# Side-chain changes in a minibinder against a deazaflavin-dependent nitroreductase

The starting design was a 72-residue minibinder that laid two helices against a deazaflavin-dependent nitroreductase from Chloroflexota.

Target sequence: MGQLTHRPNAVQRALHVITRTQTGSWLFARLLHHLDRPVLRLSHGRFSLTSALAGLPVVAVTTIGAKSGQPRTLPLVAIPDGENVILIASNFGQQQHPAWYYNLRAHPETRLTYEGKTVTYLAQETDGVERERCWQCAVTLYSGYRRYQERAGQRKIGVFLLKPQTK

Starting design: SEEEEKEKRQIDYEIADQKLAMFIDAVNMAIEEVEKAGELEDKEEYLKILKIILKILKEMKAQVKKEYLESQ

Predicted complex (target, then binder):
Amino acid sequence: MGQLTHRPNAVQRALHVITRTQTGSWLFARLLHHLDRPVLRLSHGRFSLTSALAGLPVVAVTTIGAKSGQPRTLPLVAIPDGENVILIASNFGQQQHPAWYYNLRAHPETRLTYEGKTVTYLAQETDGVERERCWQCAVTLYSGYRRYQERAGQRKIGVFLLKPQTK
Amino acid sequence: SEEEEKEKRQIDYEIADQKLAMFIDAVNMAIEEVEKAGELEDKEEYLKILKIILKILKEMKAQVKKEYLESQ
Repeated sequence: MGQLTHRPNAVQRALHVITRTQTGSWLFARLLHHLDRPVLRLSHGRFSLTSALAGLPVVAVTTIGAKSGQPRTLPLVAIPDGENVILIASNFGQQQHPAWYYNLRAHPETRLTYEGKTVTYLAQETDGVERERCWQCAVTLYSGYRRYQERAGQRKIGVFLLKPQTK
Repeated sequence: SEEEEKEKRQIDYEIADQKLAMFIDAVNMAIEEVEKAGELEDKEEYLKILKIILKILKEMKAQVKKEYLESQ
């Protein structure tokens, strides 16, 4: 007998419930809350598993390719800042900027789509005091951004402020 | 249209996959913090549970990808 059956086991069945139901996701998050206490204490409040489960606002972002000129849509965390949005080019702390970093620098008009609604923004890479403010907003939303900067080493993670483009 | 529905399915998948990738990374960060702790009550139990959660999340990511590819 060279093949296993494809019947879902108890773990796969539980994963299906968690991924498809809001209640299952909520119960999973509450379990992780108890695990989060020592992590928060040990990190001196710098990191929280529960914040990751709070549903990071990942949205569809459409940029224009710097070289191709063609639209490219990808999932990014959209950090709210009043009517504005902050995007962090963290690339999980890798040494290279993500491709969309260069796209936004070359073509700052960007579309964000969330729950069927699309809004156009004009992106500007921040520096100085404005960058630090935006960075702190991002870290407040997801403390893992601090770890990404450590991983990135000499690469200073790009921080974009997106302002709604009104006509 | 069928093309618009296909694009929506692809975007929905990519958003879900990104969330799972970030959560997997967050659990790895938590494991690292617990491993660095010198004295922590129930340290090994916390590590065991976190590693089980990590395995579950990786299986979820693989299953979501499998379901997406099968829907194409």

The binder's first helix supplied most of the interface, running from the target strands bearing V58 and P75, past F92 and Y142, to R147 and R151. Its second helix lay along a largely hydrophobic stretch of the target from L15 to P38.

All structures and binding effects described here come from computation rather than experiment. Each variant was made from the running best, initially the starting design, and only changes that improved on it were carried forward.

## D to N at position 25

Binder D25 lay against target F92, hydrogen-bonded to Y148 and formed a salt bridge with R151. The change to N was predicted to reduce affinity. No reliable pose emerged, but a neutral amide would probably forfeit the charge pairing with R151.

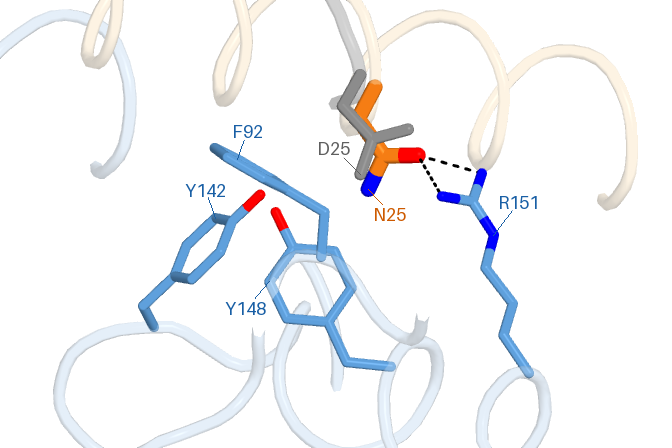
D to N at position 25, with the old side chain in gray, the new in orange, and target F92, Y142, Y148 and R151 in blue. Each close-up shows one of several predicted models, with close polar atoms joined by dashes; the text goes by what most predictions agree on, which may be fewer bonds.

## K to W at position 19

Binder K19 rested on target V58. According to the model, W here likely diminished binding. The variant could not be placed with confidence, perhaps because a rigid indole needed more room than the flexible lysine.

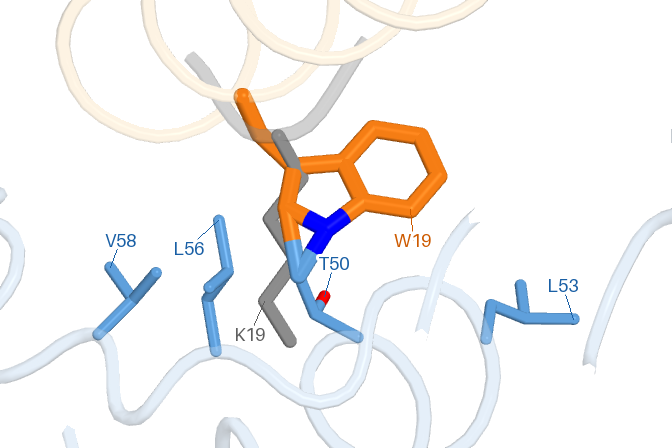
K to W at position 19, near target L53, L56 and V58.

## D to W at position 25 and M to I at position 60

Binder D25 paired with target R151, while M60 met target L15, I18 and T19. In the double variant, the modelled interaction was weakened. Its pose was uncertain, and although losing the acid was a plausible cause, this comparison did not separate the changes.

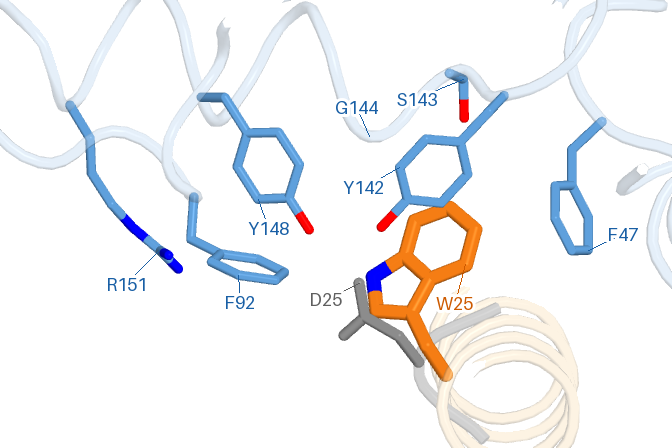
D to W at position 25, among target F92, Y142, Y148 and R151.

## M to K at position 22 and A to L at position 30

Binder M22 sat among target L56, V77, F92 and Y142, and A30 against target V39, F47 and L49. Predicted binding after both changes was weaker, with no dependable pose. A charge in hydrophobic surroundings, crowding at position 30, or both could have been responsible.

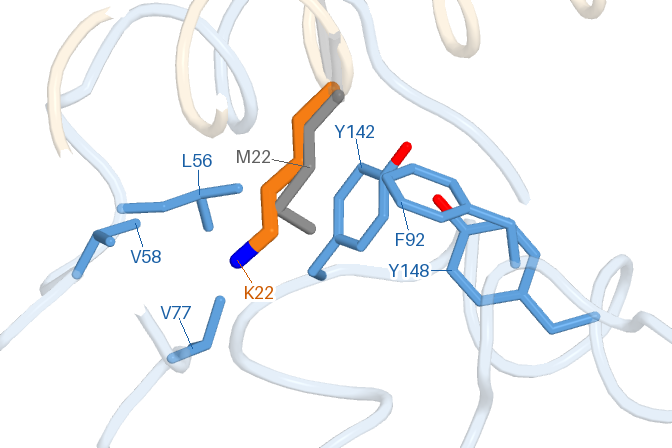
M to K at position 22, laid onto the earlier pose beside target L56, V77, F92 and Y142.

## E to T at position 14 and E to N at position 33

Binder E14 touched target P75, and E33 touched target S43. Together the changes were computed to lower affinity. The complex was poorly defined, and the original contacts offered no clear explanation.

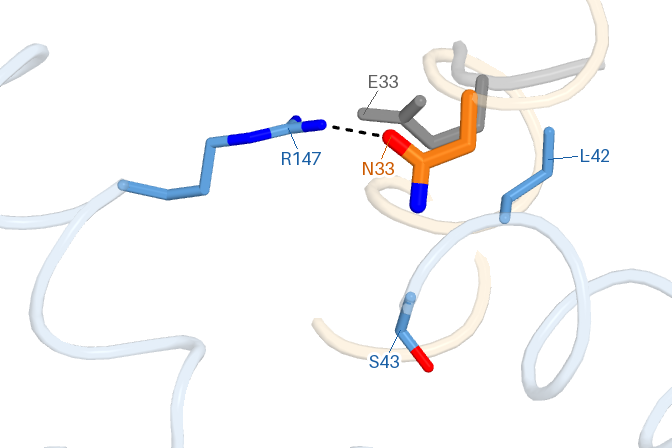
E to N at position 33, near target L42, S43 and R147.

## A to L at position 37

A37, in the binder's loop, lay against target L42. The model indicated that L likely impaired binding. No convincing pose was found, possibly because this close approach left little space for a larger residue.

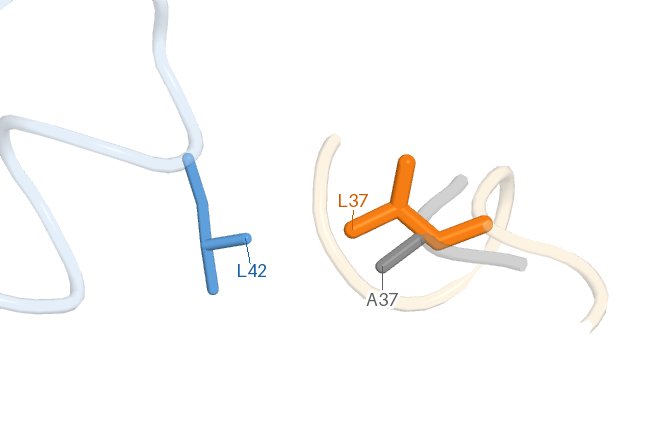
A to L at position 37, beside target L42.

## D to N at position 25 and E to V at position 59

Binder D25 engaged target F92, Y148 and R151, whereas E59 only grazed target V11 and L15. The predicted interaction was weakened, and its geometry was uncertain. Since N25 had already been unfavorable alone, it may have sufficed to explain the loss.

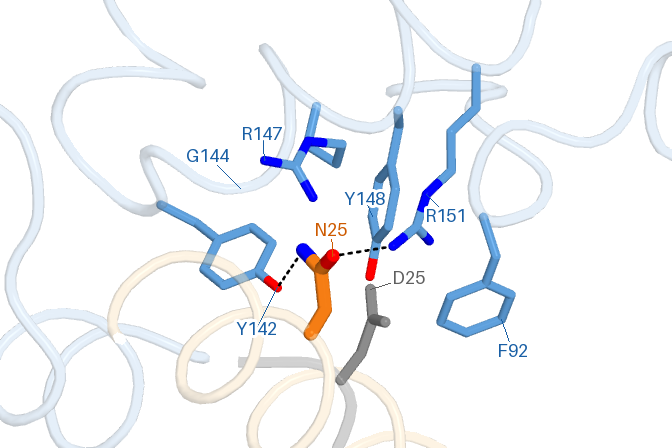
D to N at position 25, with target F92, R147, Y148 and R151.

## M to I at position 60

M60, on the binder's second helix, contacted target L15, I18 and T19. Computed binding with I alone was about the same. I60 kept these partners, suggesting that either hydrophobic residue served and that W25 had caused the loss when the two were combined.

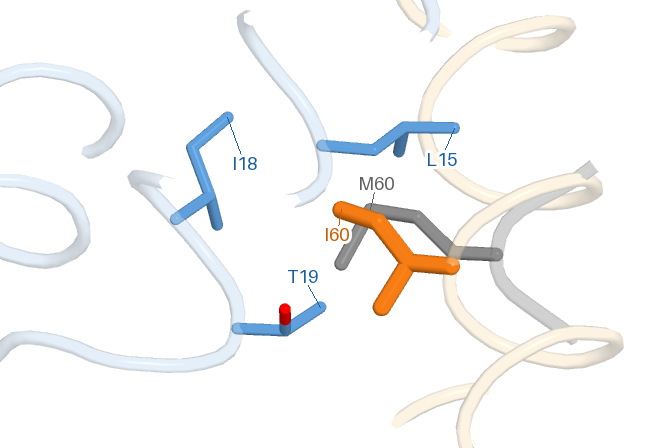
M to I at position 60, against target L15, I18 and T19.

## A to G at position 30

Binder A30 nestled against target V39, F47 and L49. The change to G was predicted to be roughly affinity-neutral. G30 only brushed those residues, and binder I15 and M60 lost contact with target V59 and T19, respectively. The methyl group apparently contributed little.

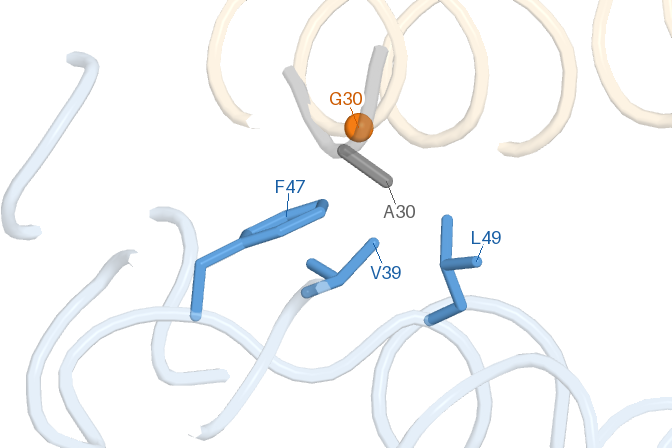
A to G at position 30, facing target V39, F47 and L49.

## D to P at position 25 and E to L at position 59

Binder D25 bridged to target R151, while E59 skimmed target V11 and L15. By the model's account, this pair likely diminished binding. No trustworthy pose resulted. Proline removed the charge and may have distorted the helix, although its effect was not isolated.

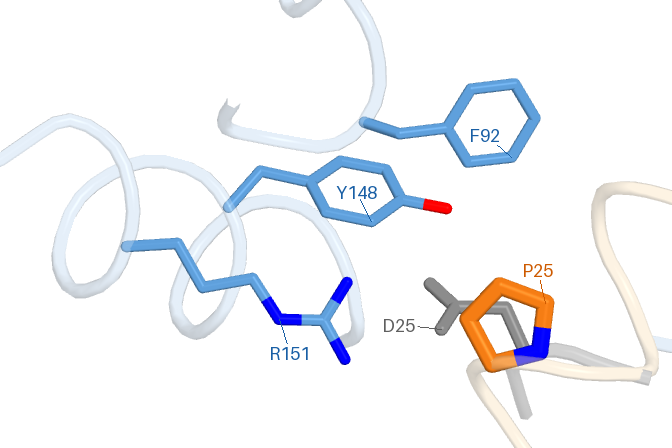
D to P at position 25, laid onto the earlier pose beside target F92, Y148 and R151.

## L to V at position 50

Binder L50 made glancing contact with target L35 and L49. With V, the modelled interaction was essentially preserved. V50 just reached L35, and binder Y46 gained a hydrogen bond to that residue's backbone. The position seemed peripheral enough to tolerate shortening.

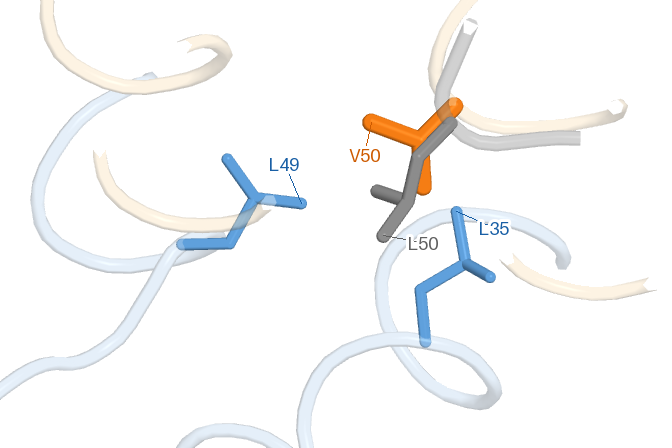
L to V at position 50, near target L35 and L49.

## E to K at position 32

Binder E32 formed a salt bridge with target R147. Predicted binding after the change to K was weaker. The pose was unresolved, but reversing the charge presumably turned attraction into repulsion.

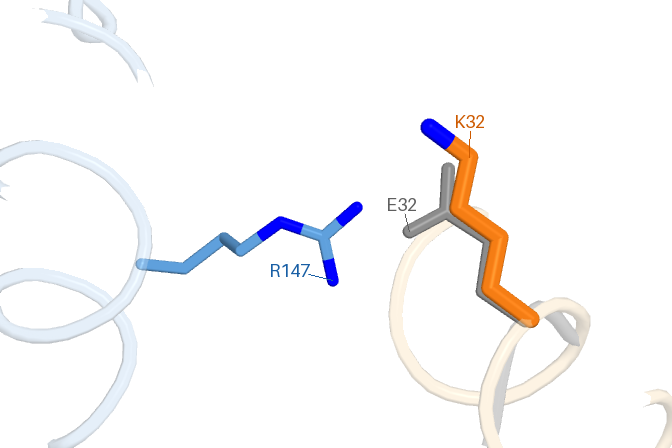
E to K at position 32, laid onto the earlier pose beside target R147.

## M to I at position 22

Binder M22 reached target L56, V77, F92 and Y142. The change to I was predicted to enhance affinity greatly, and this variant became the running best. I22 touched only F92 and Y142, and binder K36 no longer sat near the like-charged target R147. A compact, less flexible side chain may have fitted the aromatic pair better, with reduced repulsion also helping.

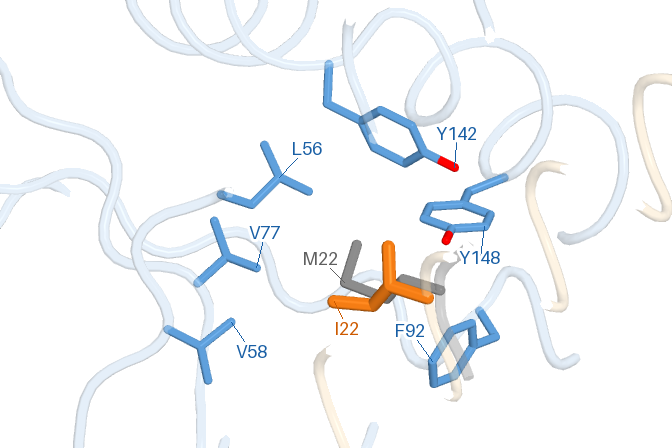
M to I at position 22, among target L56, V77, F92 and Y142.

## E to N at position 33

In the new running best, binder E33 touched target S43 and formed a salt bridge with R147. The model suggested that N likely reduced binding. N33 made only a hydrogen bond to R147. The lost charge pairing apparently outweighed contacts gained by binder L40 and L57 with target L42 and F28.

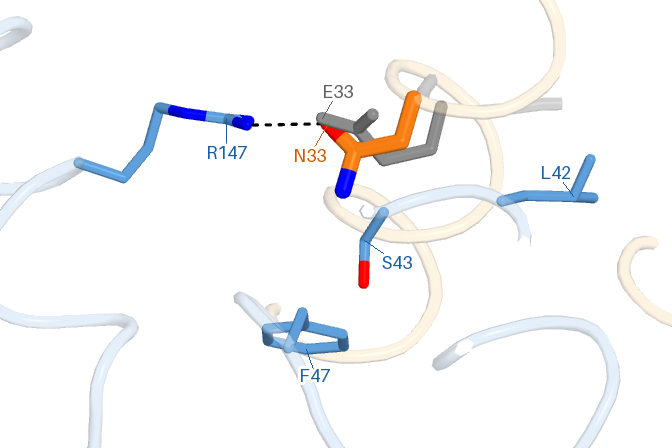
E to N at position 33, with target S43, F47 and R147.

## A to W at position 26

Binder A26 rested on target F47. In the W variant, the computed interaction was weakened. W26 met target Y142 instead, the binder shifted, and its M60 left target L15, suggesting that the ring did not fit the original space.

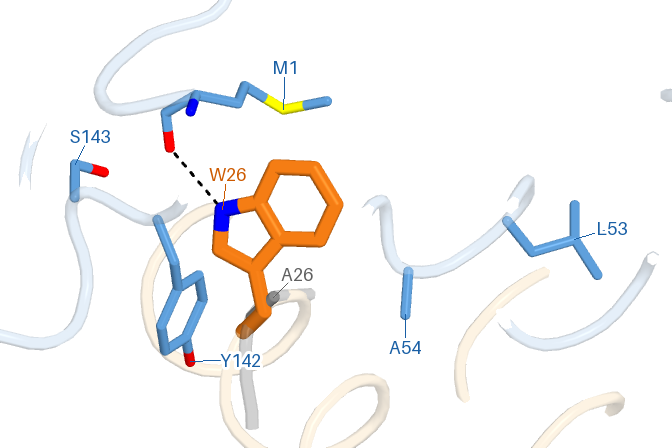
A to W at position 26, with the old binder laid onto the new pose near target L53 and Y142.

## F to Q at position 23

Binder F23 lay against target A52 and L53. Predicted binding with Q was stronger, so Q23 joined I22 in the running best. Q23 stayed against L53 and hydrogen-bonded to the backbone of both target residues, probably satisfying polar groups that a phenyl ring could not.

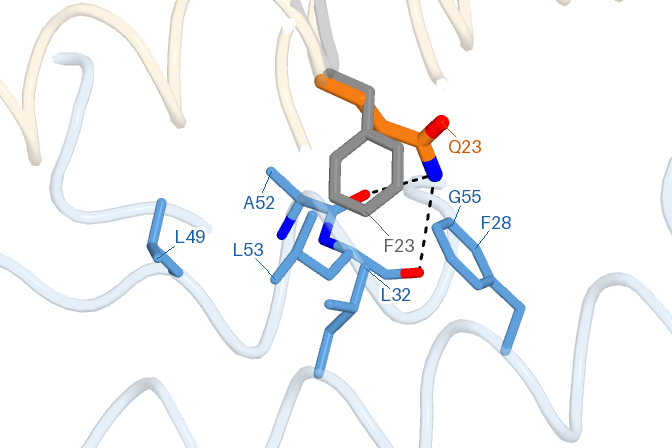
F to Q at position 23, beside target A52 and L53.

## E to I at position 14 and E to D at position 33

Binder E14 contacted target P75, while E33 engaged target S43 and R147. The pair was computed to enhance affinity, and both entered the running best. I14 covered target L74 and P75, and D33 kept the salt bridge, although binder I11 left target T73 and D25 lost its hydrogen bond to target Y148. Wider hydrophobic contact with the charge pairing intact could explain the gain, but neither change was tested alone.

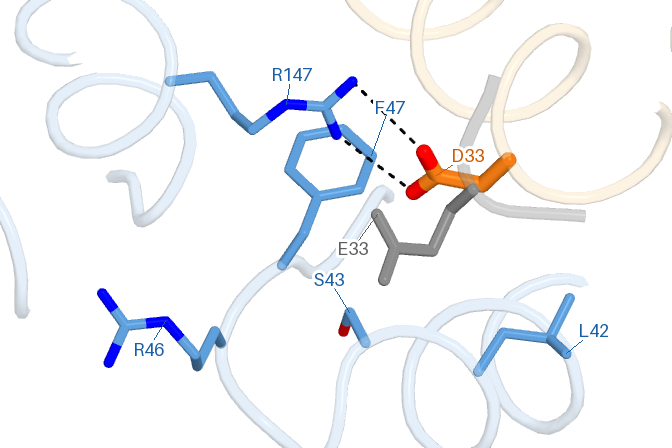
E to D at position 33, near target S43, R46 and R147.

## I to H at position 15

Binder I15 sat on the target strand residues V58 and V59. In the model, H likely diminished binding severely. No credible pose remained, perhaps because a polar ring suited these valines poorly.

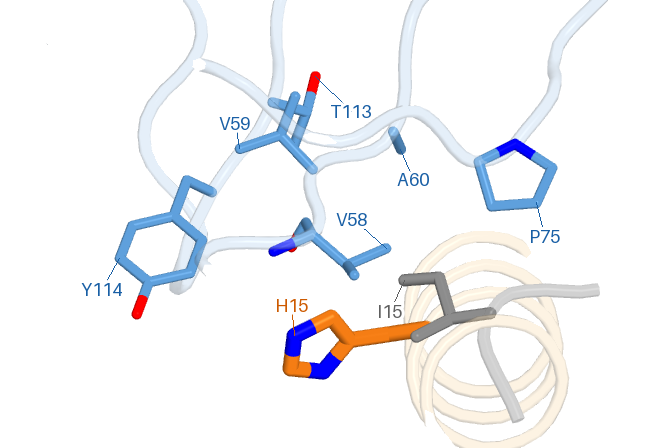
I to H at position 15, near target V58, V59, A60 and P75.

## The final design and what the target favored

The best design combined I14, I22, Q23 and D33. It was predicted to bind far better than the start, with a confidently modelled interface.

Final design: SEEEEKEKRQIDYIIADQKLAIQIDAVNMAIEDVEKAGELEDKEEYLKILKIILKILKEMKAQVKKEYLESQ

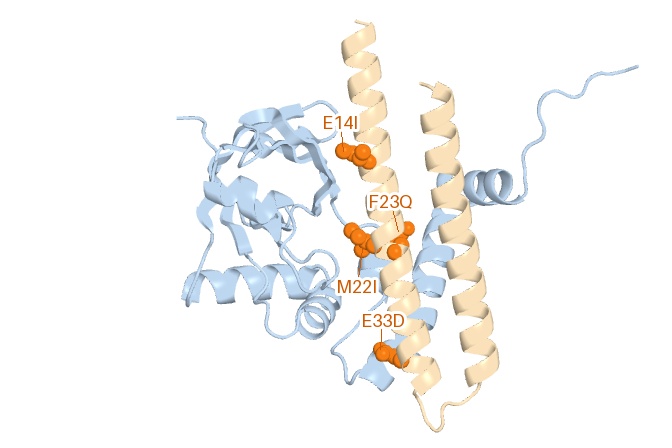
The final complex, with the target in pale blue, the binder in pale orange and the side chains that differ from the start as orange spheres.

The predictions favored an interface carried by the binder's first helix. Branched hydrophobic residues suited position 15 against target V58 and V59, position 22 against target F92 and Y142, and possibly position 14 against target L74 and P75. An amide at position 23 suited the target backbone at A52 and L53. Acids were preferred at position 25, facing target R151, and at positions 32 and 33, facing target R147.

Conservative changes at binder positions 50 and 60 mattered little, as did G at position 30. The predictions disfavored neutralizing or reversing the arginine-facing acids, placing H at position 15, and adding bulk at positions 19, 26 or 37.